# Designing a nanobody against a PNKP phosphatase domain

The target is a polynucleotide kinase PNKP phosphatase domain-containing protein.

Target sequence: MKTIICDIDGTIFEYVKGGHYDLVYKNAKILPGVKEKFQEWEVKGCRIVLITGRRESVREVTERELRRNGIPFDMLIMGFADTGRVLINDINWKGKVKAHAVNMKRDEGFENINWEECEL

Starting nanobody, numbered sequentially along the chain: QVQLQESGGGLVQAGGSLRLSCAASGTLSSDSVSGWYRQAPGKERELVAGIDSVGDAWYADSVKGRFTISRDNAKNTVYLQMNSLKPEDTAVYYCAVVLFSSSRPGEYDLYWGQGTQVTVSS

Modelled complex:
């Protein structure tokens, strides 16, 4: 059981240039293999935290599109900066790494990712 | 280029109804998204209602149950039926349309109408 921290635009949905207006986020298109992997994580009892640069003002349309595409999640945290995201975590007392990063190419979806490197 | 023309605004007493229309000058694509925004004096422009090309609609909480958005694809026209109007609905109402680029993924064009005044008197 792990905590999954996952981006939205370009990662689970096809990228859309950001904005303030709800209309641009309607009809989000899920990327290949995403739904299947999220279902696998849910069956494994993973906690799923979605993070996004989208603003709170578009939360409703964002949640509607996530539900419409069958994407489970425990939390949605909005308003992240447009640039880099840094995860800081300790290693355990046995020296095992507790934080992993997957840097996928925009809009390619999940089908060609080596999840075993992240023990997923 | 798409030009949007709103009509149907005006002065109405509280509890009354108005129907706004937004006619587009060009053919809207099958993946376009349309909606109505409003802006009251001293406030930011806010979404009122949106609708996609297949008729899936959503609303701001402040208007749910009172307003209905609809779309006539044959006429390239979007409508907003406003019932049970309140003084706090007083604003300039703007039609908006998003056309997604077929050639540049993630890009879109956002078009606005000139706005139509709705005034609800108590």
């Amino acid at each position: 059981m792990k905590t999954i921290i996952c981006d939205i635009d370009g990662t689970i949905f096809e990228y859309v240039k950001g904005g303030h207006y709800d209309l641009v986020y309607k009809n989000a298109k899920i990327l290949p293999g995403v739904k299947e992997k999220f279902q696998e994580w849910e069956v494994k009892g993973c906690r799923i935290v979605l993070i996004t640069g989208r603003r709170e003002s578009v939360r409703e349309v964002t949640e509607r599109e996530l539900r419409r595409n069958g994407i489970p999640f425990d939390m949605l945290i909005m308003g992240f900066a447009d640039t880099g995201r840094v995860l800081i975590n300790d290693i355990n007392w046995k020296g095992k790494v507790k934080a992993h990063a997957v840097n996928m190419k925009r809009d390619e979806g999940f089908e060609n990712i080596n999840w075993e490197e992240c023990e997923l | 280029q798409v030009q949007l023309q709103e009509s149907g605004g005006g002065l109405v007493q509280a509890g009354g109804s108005l129907r706004l229309s937004c006619a587009a000058s060009g053919t809207l694509s099958s993946d376009s998204v349309s909606g109505w925004y409003r802006q009251a004096p001293g406030k930011e422009r806010e979404l009122v209602a949106g609708i996609d090309s297949v008729g899936d609609a959503w609303y701001a909480d402040s208007v749910k149950g009172r307003f209905t958005i609809s779309r006539d694809n044959a006429k390239n026209t979007v409508y907003l039926q406003m019932n049970s109007l309140k003084p706090e609905d007083t604003a300039v109402y703007y039609c908006a349309v998003v056309l997604f680029s077929s050639s540049r993924p993630g890009e879109y064009d956002l078009y606005w109408g000139q706005g139509t005044q709705v005034t609800v008197s108590s």

The structures and binding effects described here may be plausible, but all are computed rather than measured.

## The center of the binding face

What does G35->P do in the binder's CDR1? The design ranks far lower than the start, our first baseline. G35 only grazes target L23, and with proline the model finds no reliable placement. The ring may crowd this spot or distort the strand.

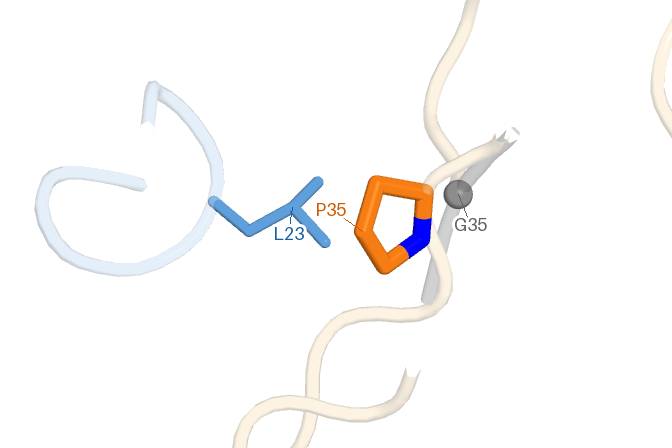
G35->P beside target L23, overlaid on the baseline pose, with the old side chain gray, the new one orange and target residues blue. Here and below, any dashes link polar atoms that lie close in one sampled model; only those that persist from model to model count as bonds in the text.

How does A96->R fare at the base of CDR3? Predicted binding is much weaker. Alanine also brushes target L23, while the arginine design has no dependable pose. A long, charged side chain probably fits poorly beside that hydrophobic leucine.

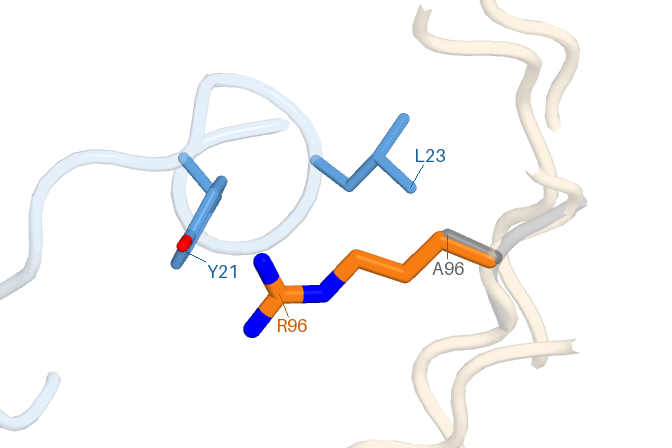
A96->R near target Y21 and L23, overlaid on the baseline pose.

## The CDR2 and CDR3 flanks

What if Y59->G in CDR2 accompanies Y108->T in CDR3? The modelled interface deteriorates sharply. Binder Y59 has no consistent partner, but Y108 rests against target V16, K17 and V24 and hydrogen-bonds to the G18 backbone. Threonine may fall short of them, or glycine may loosen CDR2; with no trustworthy pose, the cause stays open.

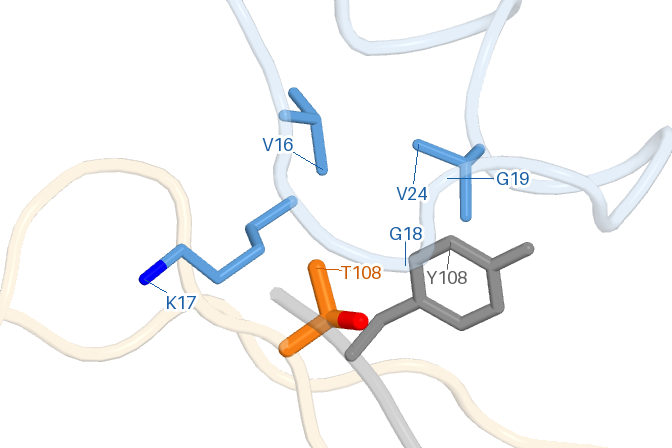
Y108->T with target V16, K17, G18, G19 and V24.

What comes of W58->L in CDR2? This design ranks higher and becomes the baseline. Tryptophan lies against target L23 and K26, whereas leucine keeps K26 and meets V61 and R64. Hydrogen bonds also appear from binder Y37 to the target L23 backbone, and from the binder A57 backbone to target R64. The smaller side chain may let CDR2 settle against the helix carrying R64.

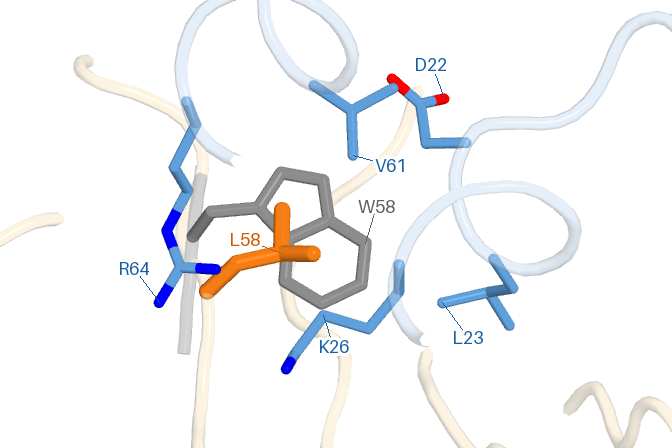
W58->L among target D22, L23, K26, V61 and R64.

## Facing target L23 and V24

With L58 carried forward, what does F100->L do in CDR3? Predicted binding becomes much weaker. Phenylalanine sits against target V24, and the leucine design cannot be placed with confidence. Hydrophobic character alone seems insufficient to replace the flat ring.

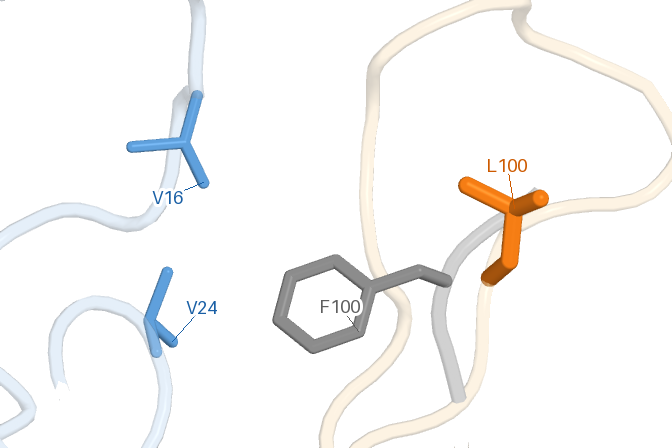
F100->L beside target V16 and V24.

And G35->A, back in CDR1? It ranks far below the baseline. Where glycine skims target L23, a single added methyl group leaves no convincing complex. Together with proline, this suggests a need for glycine's small size or backbone freedom.

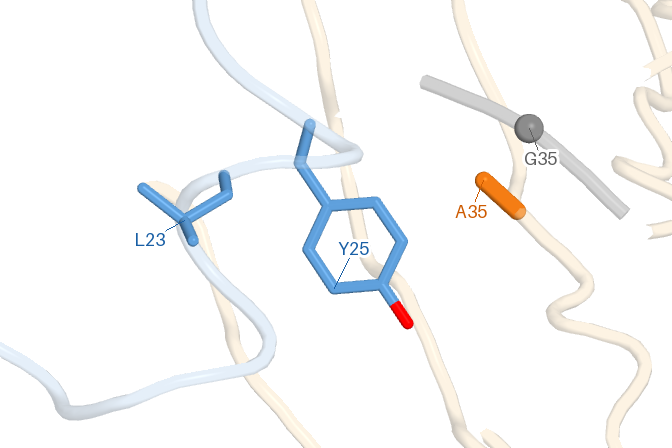
G35->A beside target L23 and Y25.

## The CDR2 charges and the CDR3 loop

What happens when D52->Y in CDR2 joins L110->M in CDR3? The modelled interface deteriorates greatly. In the baseline, D52 forms a salt bridge with target K26 and L110 leans on target Y21; the new design has no clear pose. Tyrosine removes a negative charge, but this pair cannot tell us which substitution is responsible.

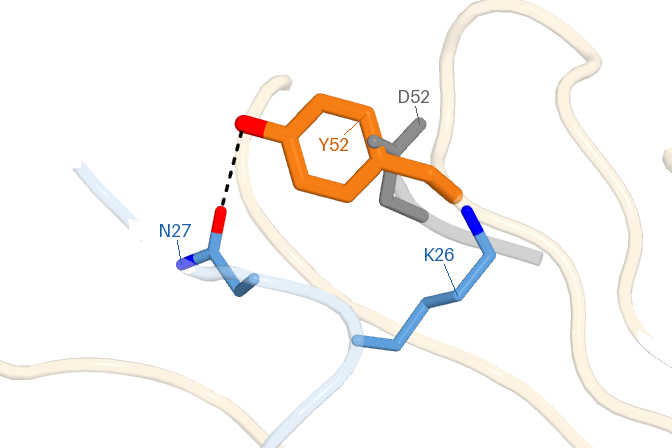
D52->Y with target K26 and N27.

Where does S102->T in CDR3 leave us? The ranking is essentially unchanged, so the baseline keeps serine. Neither side chain contacts the target consistently. A salt bridge appears between binder D31 and target K29, without evident benefit.

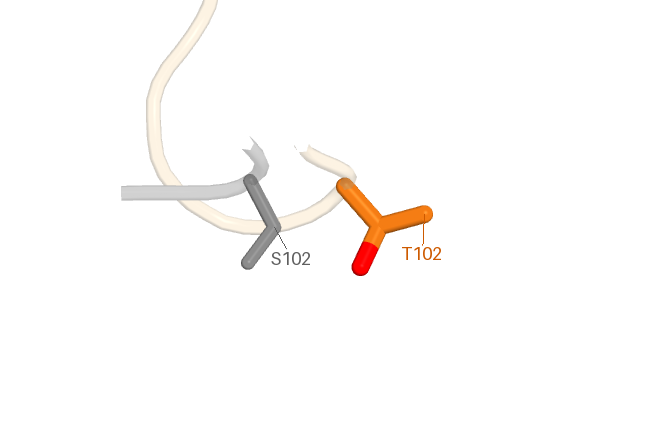
S102->T, with no target residue near enough to draw.

How about D52->N together with Y108->P? Predicted binding is far weaker, and no reliable arrangement emerges. Asparagine lacks the charge that pairs with target K26, while proline lacks the aromatic ring and hydroxyl that suit the target's V16 to G18 loop. Either loss could matter.

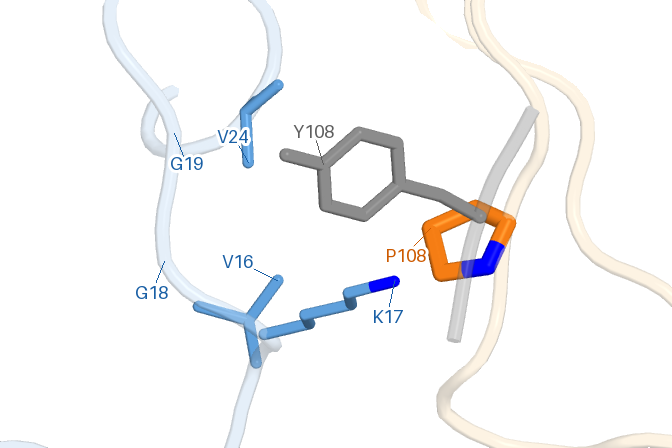
Y108->P overlaid on the baseline pose, near target V16, K17, G18 and V24.

What does D52->Y do alone? It ranks far lower, again without a credible pose, so it needs no help from L110->M to do harm. Losing the salt bridge to target K26 is a likely cause, though tyrosine's bulk may contribute.

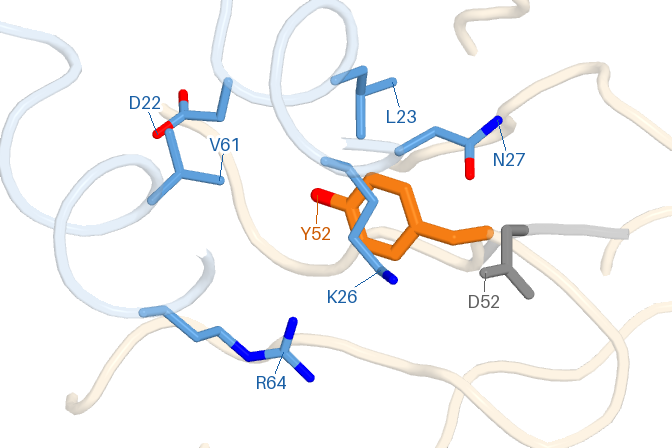
D52->Y overlaid on the baseline pose, with target residues including K26 and N27.

Suppose we combine L58->N with Y108->L: what follows? The modelled interface deteriorates severely, leaving the pose uncertain. Polar asparagine replaces a leucine nestled against target K26, V61 and R64, and leucine at 108 has no hydroxyl to offer target G18. Their effects cannot be separated here.

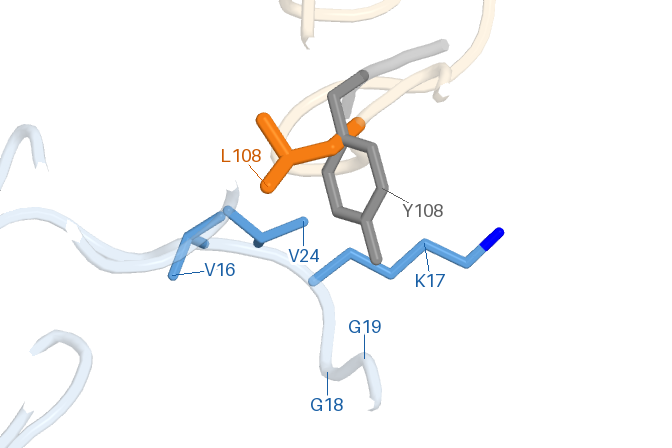
Y108->L overlaid on the baseline pose, near target V16, K17, G18 and V24.

How does the binder respond to F100->N? Predicted binding is weaker, and the baseline stands. Asparagine gives up the contact with target V24, and binder Y108 loses its hold on target K17 and G18. New contacts from binder L47 to target L23 and binder E107 to target K17 do not compensate. The F100 ring may help position CDR3, though the contacts do not explain why asparagine costs less than leucine.

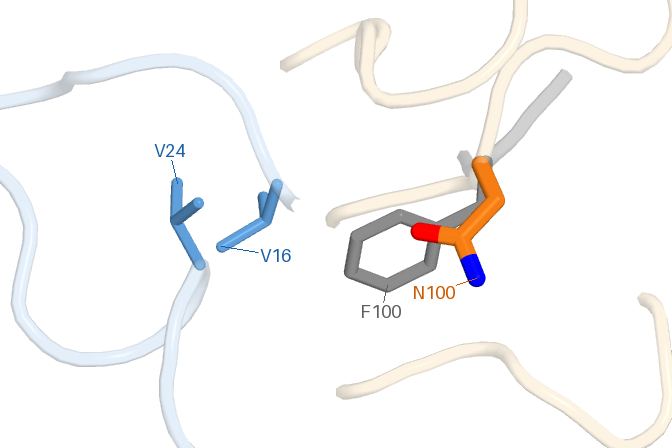
F100->N beside target V16 and V24.

What is the effect of D56->S in CDR2? The design ranks far lower. In the baseline, D56 forms salt bridges with target K26 and R64 and a backbone hydrogen bond with K26, while sitting near the like-charged target E65. Serine yields no dependable placement, which suggests that aspartate's attractions outweigh that repulsion.

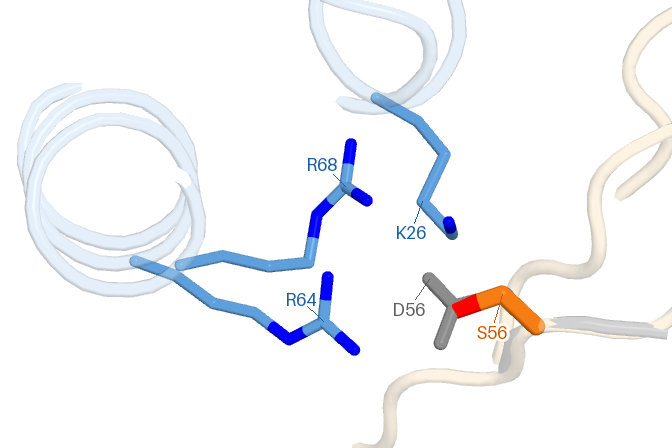
D56->S overlaid on the baseline pose, near target K26, R64 and R68.

## Packing at the edges of the site

What do Y59->K and Y108->L do together? Predicted binding is much weaker. Binder position 59 only grazes target E60, whether tyrosine or lysine. L108 retains target V16 and V24, but trades packing against K17 and the G18 hydrogen bond for a backbone hydrogen bond with K17. Binder L47 also gains target L23. Losing Y108 may be the main cost, but no design isolates it.

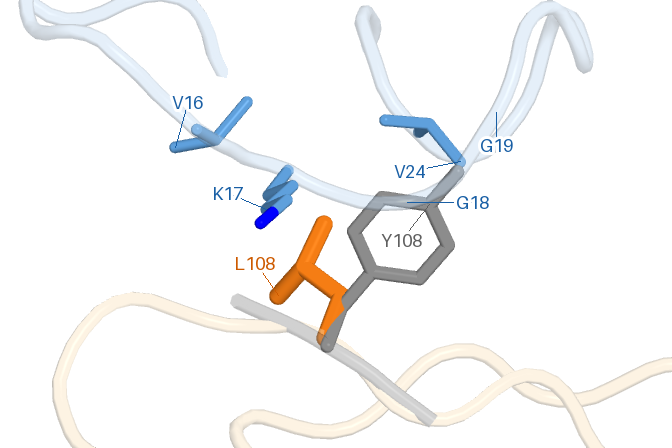
Y108->L with target V16, K17, G18, G19 and V24.

What about D52->E paired with L58->I? The design falls far below the baseline in rank and has no convincing pose. Glutamate keeps the charge facing target K26 but is longer, and isoleucine branches closer to the backbone where leucine meets target K26, V61 and R64. Geometry seems to matter at one or both positions.

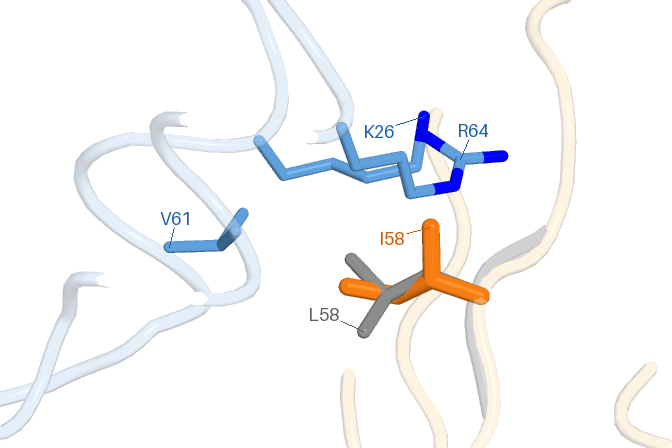
L58->I overlaid on the baseline pose, near target K26, V61 and R64.

And what of A57->P in CDR2 with L110->I in CDR3? The modelled interface improves, and both substitutions enter the baseline. Proline keeps alanine's backbone hydrogen bond to target R64, isoleucine keeps leucine's contact with target Y21, and binder L47 gains target L23. Proline may steady CDR2, or isoleucine may fit more snugly, but neither can take the credit alone.

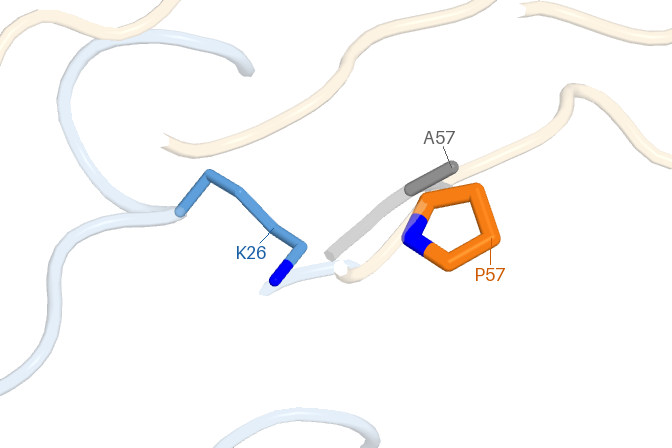
A57->P with target K26.

## The whole interface

The best design overall carries A57->P, W58->L and L110->I. It ranks far higher than the start, and its interface is predicted with moderate confidence.

Final sequence: QVQLQESGGGLVQAGGSLRLSCAASGTLSSDSVSGWYRQAPGKERELVAGIDSVGDPLYADSVKGRFTISRDNAKNTVYLQMNSLKPEDTAVYYCAVVLFSSSRPGEYDIYWGQGTQVTVSS

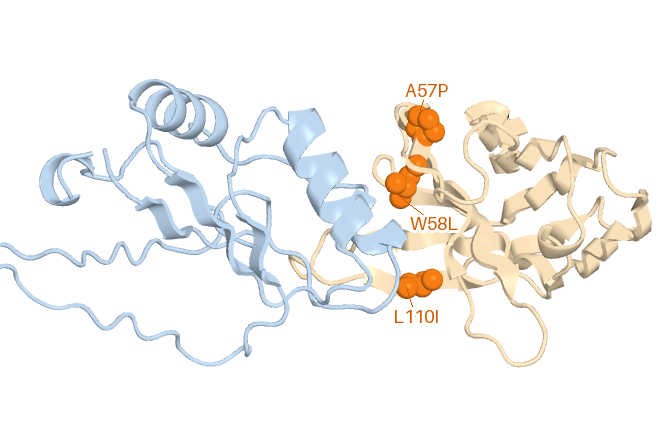
The final complex, with the target pale blue, the binder pale orange and side chains that differ from the start as orange spheres.

So what does this target want from a binder? The predictions favor hydrophobic and aromatic cover for target Y21, L23 and V24, supplied by binder V33, Y37, L47, V98, F100, I110 and W112. Beside target L23, they favor keeping binder G35 and A96 small.

In CDR2, they favor aspartates at 52 and 56 facing target K26, with D56 also reaching target R64 and R68. Leucine is preferred to tryptophan at 58, and P57 is favored in combination with I110. In CDR3, binder G106, E107 and Y108 hold the target loop around K17. Every design replacing Y108 ranks far lower, although each also carries another substitution.

The predictions argue against adding bulk at binder position 35, placing arginine at 96, neutralizing either of those aspartates, or giving up the ring at 100.